How does a small protein grip a surface where greasy and charged side chains lie side by side? It has to cover the hydrocarbon while leaving the charges with partners or water. That is the problem posed by this largely helical site on a bacterial 6,7-dimethyl-8-ribityllumazine synthase, an enzyme of riboflavin biosynthesis.

The target sequence is: MVKDTENIKIAIVASKFNSLIVDRLYNGAITVFKKNGINEKKIKVVRVPGAFEIPVTVKKLLNLEKFDAIVTLGAVIRGETPHFEFIANECAAGISRLSVASTTPIIFGVLTVDNKEQAMKRSEEEGNNKGVDAAEAALEMIELFQDI

The 64-residue starting binder is: MRDIYITATPEQIERFLAYMARRGFPAEPVPVGGEDGKALYRVPVDATARQADQLQQDYYEKIQ

Backbone model:
């Protein structure tokens, strides 16, 4: 159980590319945080153009203040971008490197799917929502770090 | 009550709110964050989950 939820600070870095999908992921994530008593005024939301800009933005946030977790949200759909594999791989690799170099949990909540239909199914209001999964993982990591 | 999240310019949010009102869903938006002329808006609406989901899709298909 996460302790001292009123004082938990969270950053959410959300890409604007594919906003239809990303805004649904955000809704999922914020719903989880609200349900678990996280103070919405302590959630910092930062928008970036696309998934490629997520890692540098996370790095900047890590240098600006101490967050209890950083959640990244984005959607990269094959066929909508000619650089699909490059963008997806570089975003994941960048986040992985930052995670290892940091004591702050950084959650990878970026969808990489083959089409819009898959993206819609993975961003449903209830059940199958990667934003929900990301927020739940963030809370689990926060709790873990409070106890170790 | 349900929250709809959309990324919109001031003009787009005004059009969306007018669209929603015509369909029986008056609402007032709350800006959450954003730059470069577009912001993420939380739009609380008295609607079912299915209605809110459809309104969100309508924004991206018909308004934006």
């Amino acid at each position: 159980m996460v302790k001292d939820t009123e004082n938990i600070k969270i950053a959410i870095v959300a890409s604007k590319f594919n906003s239809l999908i990303v805004d649904r992921l955000y809704n999922g994530a914020i719903t989880v945080f609200k349900k678990n008593g996280i103070n919405e005024k302590k959630i910092k939301v930062v928008r970036v153009p696309g998934a490629f800009e997520i890692p540098v933005t996370v790095k900047k946030l890590l240098n600006l203040e101490k967050f209890d977790a950083i959640v990244t949200l984005g959607a990269v759909i094959r066929g909508e971008t000619p650089h699909f594999e490059f963008i997806a791989n570089e975003c994941a690799a960048g986040i992985s490197r930052l995670s290892v170099a940091s004591t702050t949990p950084i959650i990878f909540g970026v969808l990489t799917v083959d089409n819009k239909e898959q993206a819609m199914k993975r961003s449903e209001e209830e059940g199958n929502n990667k934003g929900v999964d990301a927020a739940e993982a963030a809370l689990e990591m926060i709790e873990l770090f409070q106890d170790i | 009550m349900r929250d709809i999240y959309i990324t919109a310019t001031p003009e787009q949010i005004e059009r969306f709110l007018a669209y929603m009102a015509r369909r029986g869903f008056p609402a007032e938006p709350v800006p959450v964050g954003g730059e470069d002329g577009k912001a993420l808006y939380r739009v609380p609406v008295d609607a079912t989950a299915r209605q809110a989901d459809q309104l969100q899709q309508d924004y991206y298909e018909k308004i934006q």

All structures and binding outcomes here are computed predictions, not measurements. Every mutation is in the binder, and each variant is built from and compared with the current lead, initially the starting design.

Should we prioritize p.Tyr5Phe with p.Glu28Lys and p.Ala49Gly? There is no particular reason to; predicted binding is about unchanged. Phe5, on the binder's first strand, lies against target Asp23, Tyr26, Asn27 and Ile30 just as tyrosine does, suggesting that the hydroxyl is dispensable. Binder position 28, in a loop, has no lasting contact, and position 49 only grazes target Glu125.

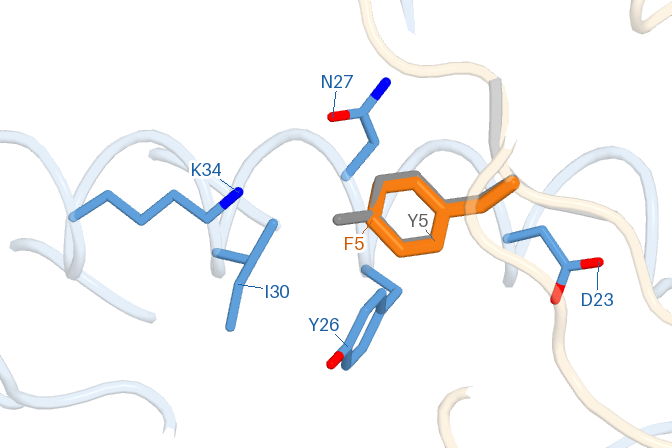
Position 5 in p.Tyr5Phe beside target Asp23, Tyr26, Asn27 and Ile30, with the old side chain gray, the new orange and target residues blue. Here and below, any dashes link polar atoms that lie close in one sampled model; a bond that most other predictions lack is treated as absent in the text.

Might the p.Gly33Gln, p.Ala49Gly variant be expected to bind more poorly? Yes, far more poorly, with no reliable binding mode predicted. Binder Gly33, on the second strand, and Ala49, on the second helix, only brush target Arg47 and Glu125 respectively. Such slight contacts do not explain the loss.

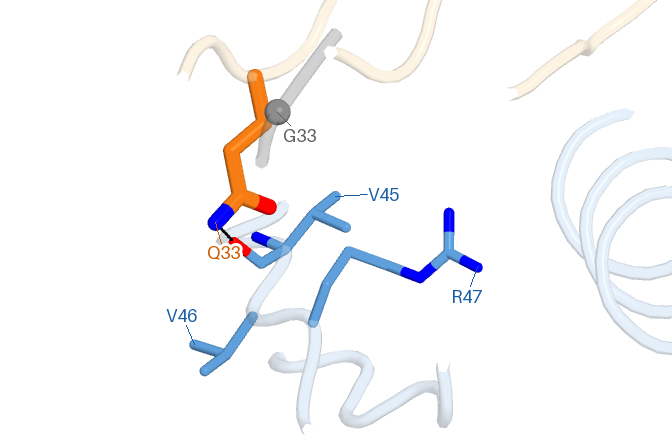
The p.Gly33Gln mutation near target Val45, Val46 and Arg47.

If we make p.Leu40Phe and p.Ala49Gly, do we lose affinity? Yes, predicted affinity falls sharply, and the binder finds no convincing placement. Leu40, on its third strand, rests against target Asp23 and Tyr26. A rigid ring may fit badly there, but the accompanying glycine leaves the cause uncertain.

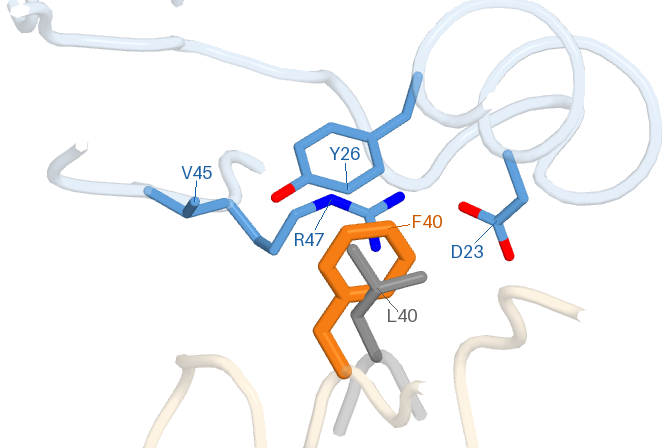
The p.Leu40Phe mutation near target Asp23, Tyr26, Val45 and Arg47.

Is the p.Tyr5Phe, p.Asp53Gly variant better, worse or the same? About the same, by prediction. Binder Phe5 keeps the tyrosine's contacts. Position 53, on the second helix, trades its salt bridge to target Arg24 for a hydrogen bond from its backbone. Binder Arg2 gains a salt bridge to target Glu126, while binder Gln57 leaves target Met120, so gains and losses may cancel.

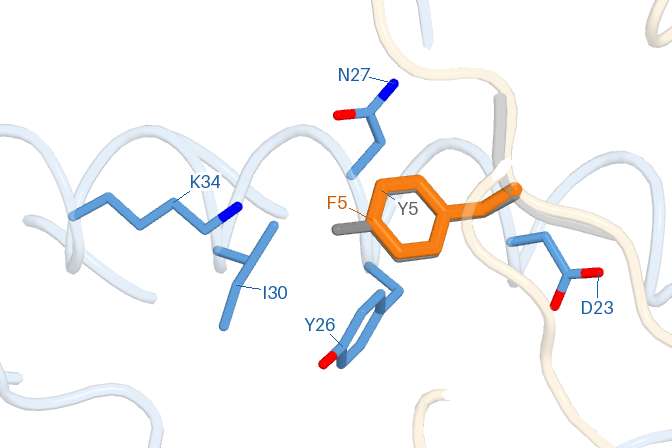
The p.Tyr5Phe mutation beside target Asp23, Tyr26, Asn27 and Ile30.

Does p.Tyr5Phe with p.Glu28Lys and p.Gly33Gln deserve priority? No; predicted binding falls. The new Gln33 touches target Val45 and hydrogen-bonds to its backbone, while Lys28 remains unengaged. However, binder Phe5 and Leu40 both lose target Asp23, and binder Gln56 loses its hydrogen bonds to target Leu20 and Arg24. These losses plausibly outweigh the gain, though no single mutation can be blamed.

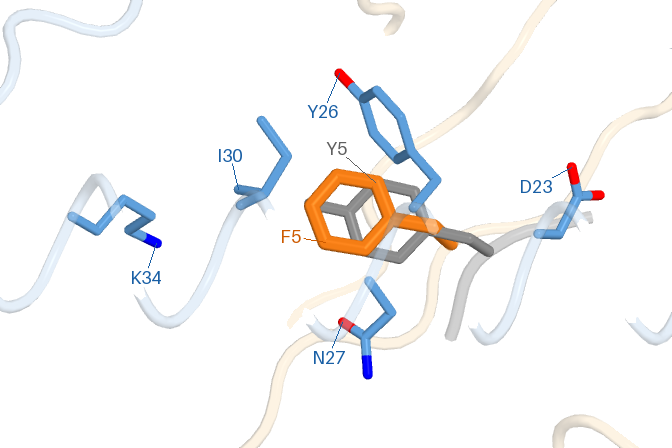
Position 5 in p.Tyr5Phe, with target Asp23, Tyr26, Asn27 and Ile30.

Would we expect poorer binding from p.Tyr5Phe with p.Ala49Gly? No; it should be similar. The binder's ring keeps its neighbors, and Gly49 skims target Glu125 as alanine does. Glycine is thus tolerated here, so it seems insufficient by itself to explain the earlier collapses.

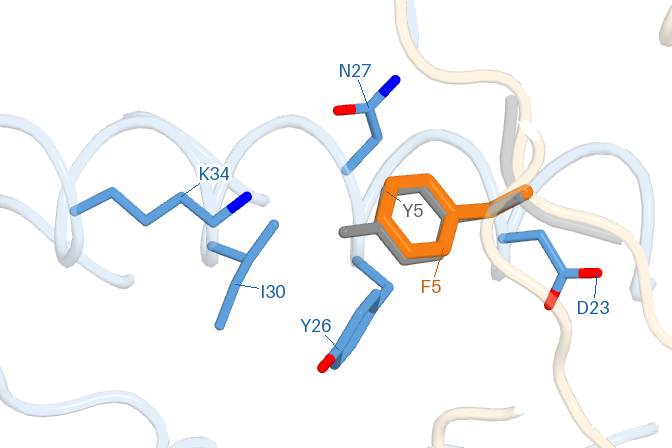
Target Asp23, Tyr26, Asn27 and Ile30 around the p.Tyr5Phe mutation.

Do p.Tyr5Leu and p.Gly33Leu together cost affinity? Yes, a great deal is predicted to go, and no dependable complex emerges. Leucine may not replace the broad, flat ring that spans target Asp23 to Ile30. Alternatively, binder Leu33 may fit poorly near target Arg47; this pair cannot distinguish the two.

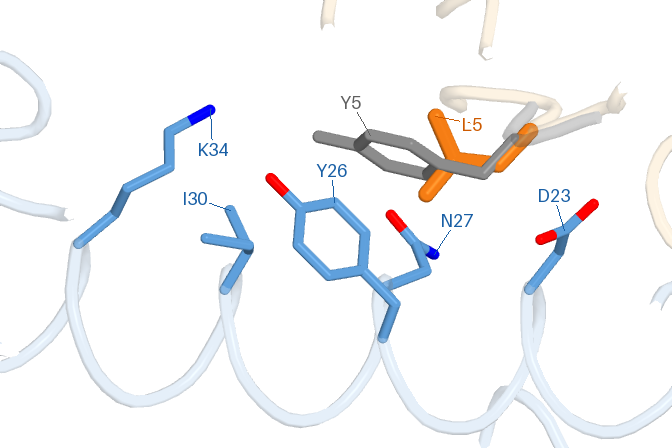
The p.Tyr5Leu mutation beside target Asp23, Tyr26, Asn27 and Ile30.

How does p.Leu40Met with p.Asp53Pro and p.Gln57Asn compare with the current lead? It is predicted to bind worse. Binder Met40 keeps leucine's contacts and adds target Arg47. Pro53, however, gives up the salt bridge to target Arg24, and Asn57 hydrogen-bonds to that arginine instead of touching target Met120. Proline lacks a backbone NH and may also distort the binder's helix.

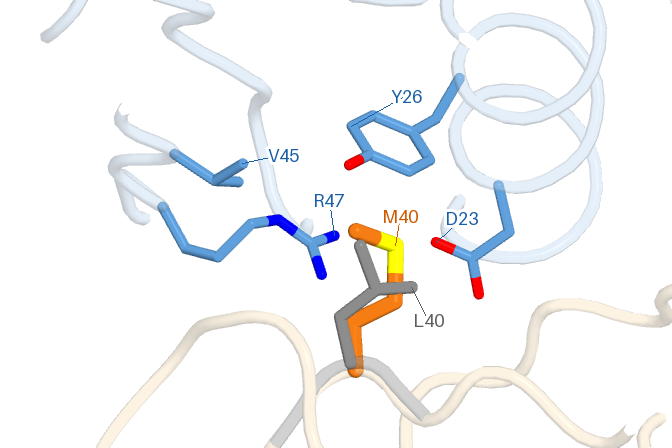
The p.Leu40Met mutation near target Asp23, Tyr26, Val45 and Arg47.

Should we prioritize p.Gln57Tyr? Yes; predicted binding rises. From the binder's second helix, glutamine reaches only target Met120, whereas tyrosine covers target Leu20 as well. An aromatic face probably suits these nonpolar side chains better than an amide does, even though binder Asp53 now sits near the like-charged target Glu125. This variant becomes the current lead.

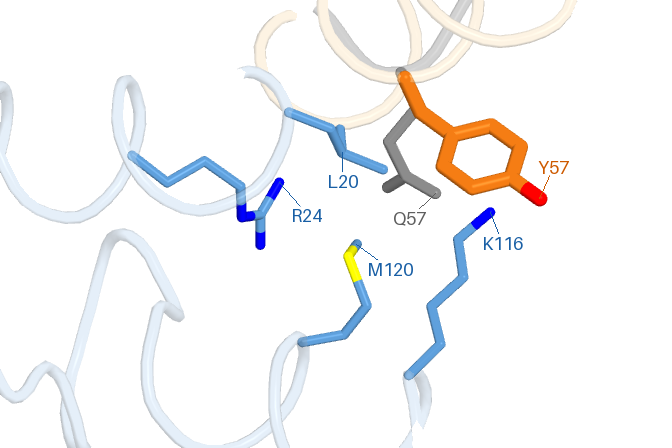
The p.Gln57Tyr mutation among target Leu20, Arg24, Lys116 and Met120.

Might p.Tyr5Phe with p.Gly33Gln be expected to bind more poorly? No; it should bind better. Binder Phe5 preserves the ring's contacts, and Gln33 lies against target Val45 and Arg47, where glycine has no lasting contact, although binder Leu40 loses target Asp23. The added coverage may help, but earlier Gln33 variants fare worse, so any benefit seems to depend on context. Both mutations join the current lead.

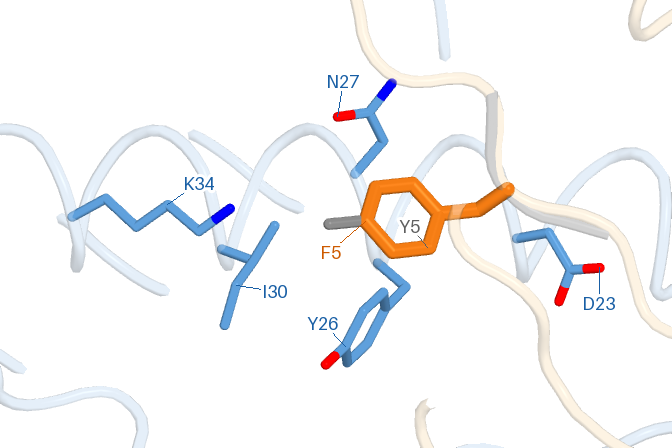
The p.Tyr5Phe mutation next to target Asp23, Tyr26, Asn27 and Ile30.

If we make p.Tyr60Val, do we lose affinity? Yes, heavily, in a prediction that yields no trustworthy pose. Tyr60, on the binder's second helix, rests against target Ser19 and Leu20 and hydrogen-bonds to target Asp23. Valine is short and has no hydroxyl, so it probably fills neither role.

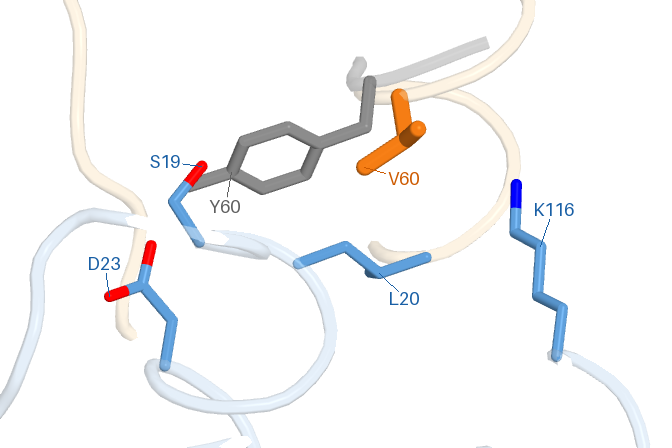
The p.Tyr60Val mutation near target Ser19, Leu20, Asp23 and Lys116.

Is p.Val32Thr better, worse or the same? Much worse, according to the prediction. Val32, on the binder's second strand, only grazes target Tyr26 and Val45 in the current lead. Threonine loses even that, and binder Gln33 slips off target Arg47. A hydroxyl replacing a methyl may unsettle this nonpolar corner, but such small contact changes hardly explain so large a drop.

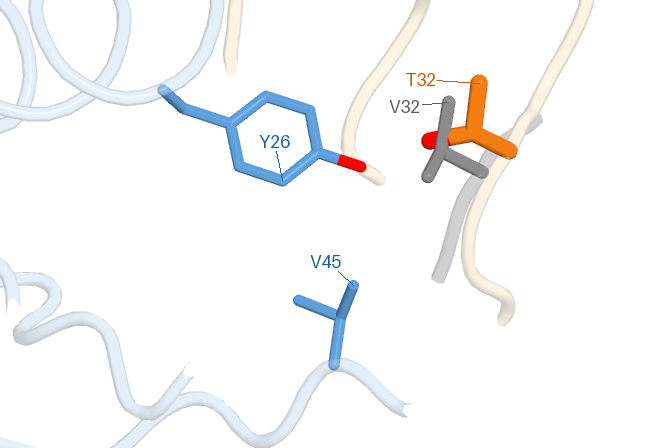
The p.Val32Thr mutation near target Tyr26 and Val45.

Should p.Gln33Val with p.Glu35Asp and p.Asp53Glu take priority? Yes; binding is predicted to improve. Binder Val33, a good strand former, keeps the contacts with target Val45 and Arg47, while Asp35, in a loop, drops a salt bridge to target Lys16. Binder Glu53 swaps the salt bridge to target Arg24 for a hydrogen bond through its own backbone. It also lies along target Glu125 and hydrogen-bonds to that residue's backbone, despite their like charges. The credit cannot be divided, and all three mutations enter the current lead.

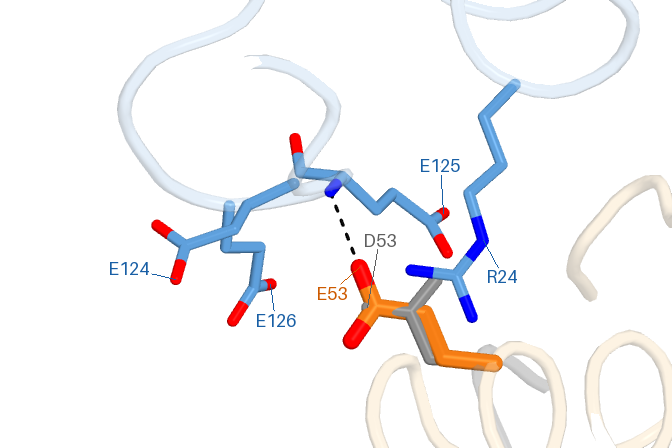
The p.Asp53Glu mutation among target Arg24, Glu124, Glu125 and Glu126.

Would p.Tyr60Thr be expected to bind more poorly? Yes, far more poorly, with no credible placement. Threonine has a hydroxyl but holds it close to the binder's backbone, probably out of reach of target Asp23, and offers no ring to cover target Ser19 and Leu20.

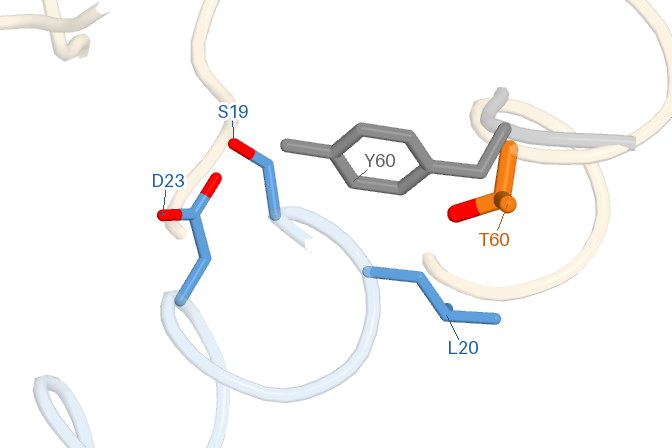
The p.Tyr60Thr variant laid onto the current lead's pose, near target Ser19, Leu20 and Asp23.

If we make p.Arg2Glu, p.Thr7Arg and p.Gln56Leu, is affinity lost? Yes, predicted affinity plunges, leaving no reliable complex. Binder Arg2 forms salt bridges with target Glu125 and Glu126, which glutamate should repel. Binder Thr7 hydrogen-bonds to target Asp23 and Arg47, where arginine would bring bulk and a second positive charge. Leucine cannot reproduce the side-chain hydrogen bonding of binder Gln56 at target Leu20 and Arg24. Any of these could be responsible.

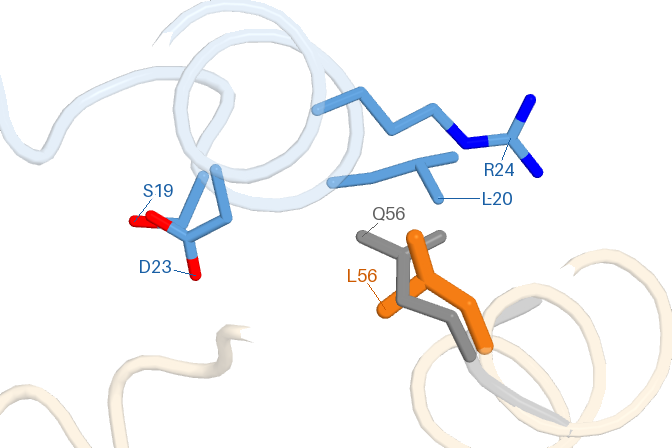
The p.Gln56Leu mutation, with the variant laid onto the current lead's pose, near target Ser19, Leu20, Asp23 and Arg24.

Where does p.Tyr60Val with p.Glu61Met stand against the current lead? Far below it in predicted binding, with no settled pose. Besides losing the ring, the binder gives up the salt bridge from Glu61 to target Lys116. Valine alone is already very damaging in an earlier lead, so methionine's own effect is unknown.

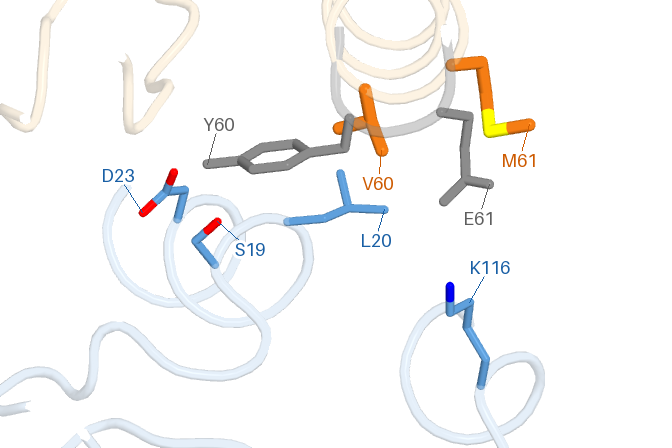
The p.Tyr60Val and p.Glu61Met mutations near target Ser19, Leu20, Asp23 and Lys116.

Should we prioritize p.Ile6Asn with p.Val33Lys and p.Tyr57Gln? No; predicted binding falls steeply, and the placement becomes uncertain. Gln57 removes the ring covering target Leu20 and Met120, and Lys33 brings a positive charge toward target Arg47. Binder Ile6 scarcely meets target Asp23, so asparagine might instead disturb the binder's own fold. Their shares cannot be separated.

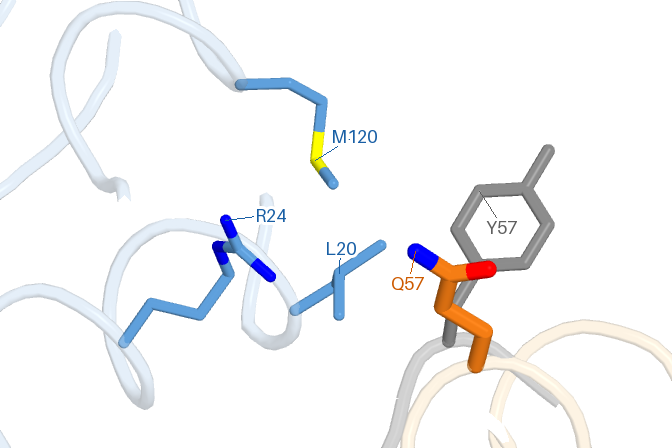
The p.Tyr57Gln mutation near target Leu20, Arg24 and Met120.

Might p.Tyr60Asn be expected to bind more poorly? Yes, much more poorly, again without a believable pose. Asparagine can donate a hydrogen bond but, like valine and threonine, lacks the reach and flat surface that let tyrosine engage target Ser19, Leu20 and Asp23 together.

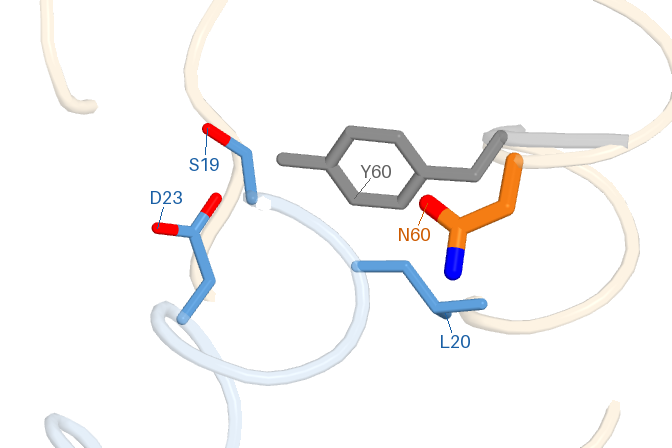
The p.Tyr60Asn variant laid onto the current lead's pose, near target Ser19, Leu20 and Asp23.

The best design overall carries p.Tyr5Phe, p.Gly33Val, p.Glu35Asp, p.Asp53Glu and p.Gln57Tyr. It is predicted to bind far better than the start, with a confidently modelled interface.

Its sequence is: MRDIFITATPEQIERFLAYMARRGFPAEPVPVVGDDGKALYRVPVDATARQAEQLQYDYYEKIQ

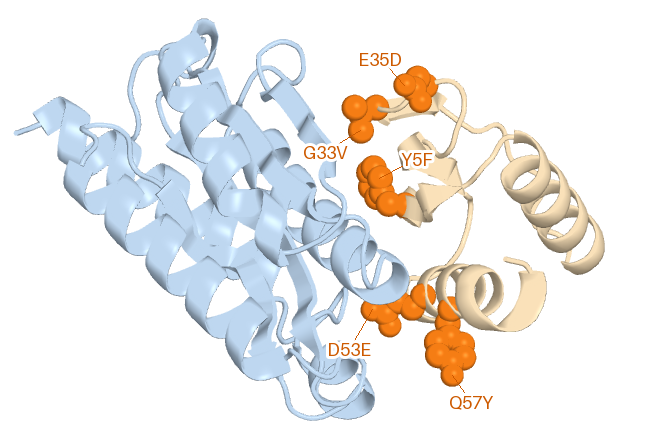
The whole final complex, with the target pale blue, the binder pale orange and side chains that differ from the start as orange spheres.

What does this target want? The predictions favor aromatic rings at three binder positions: Tyr60 over target Ser19 and Leu20, with its hydrogen bond to target Asp23; Tyr57 across target Leu20 and Met120; and phenylalanine or tyrosine at position 5, against target Tyr26, Asn27 and Ile30. Nonpolar Val32, Val33 and Leu40 suit the binder strands facing target Tyr26, Val45 and Arg47, although glutamine can also serve at 33.

Around these, the favored design keeps hydrogen bonds from binder Thr7, Glu53 and Gln56. It pairs binder Arg2 with target Glu125 and Glu126, binder Asp3 with target Lys34, and binder Glu61 with target Lys116, though none of these polar contacts is tested alone.

The predictions argue most clearly against small side chains at binder position 60, threonine at 32 and a return to glutamine at 57. With less certainty, since these come in combinations, they discourage leucine at 5, phenylalanine at 40, proline at 53, and new charges at 2, 7 or 33 that match those of their target neighbors.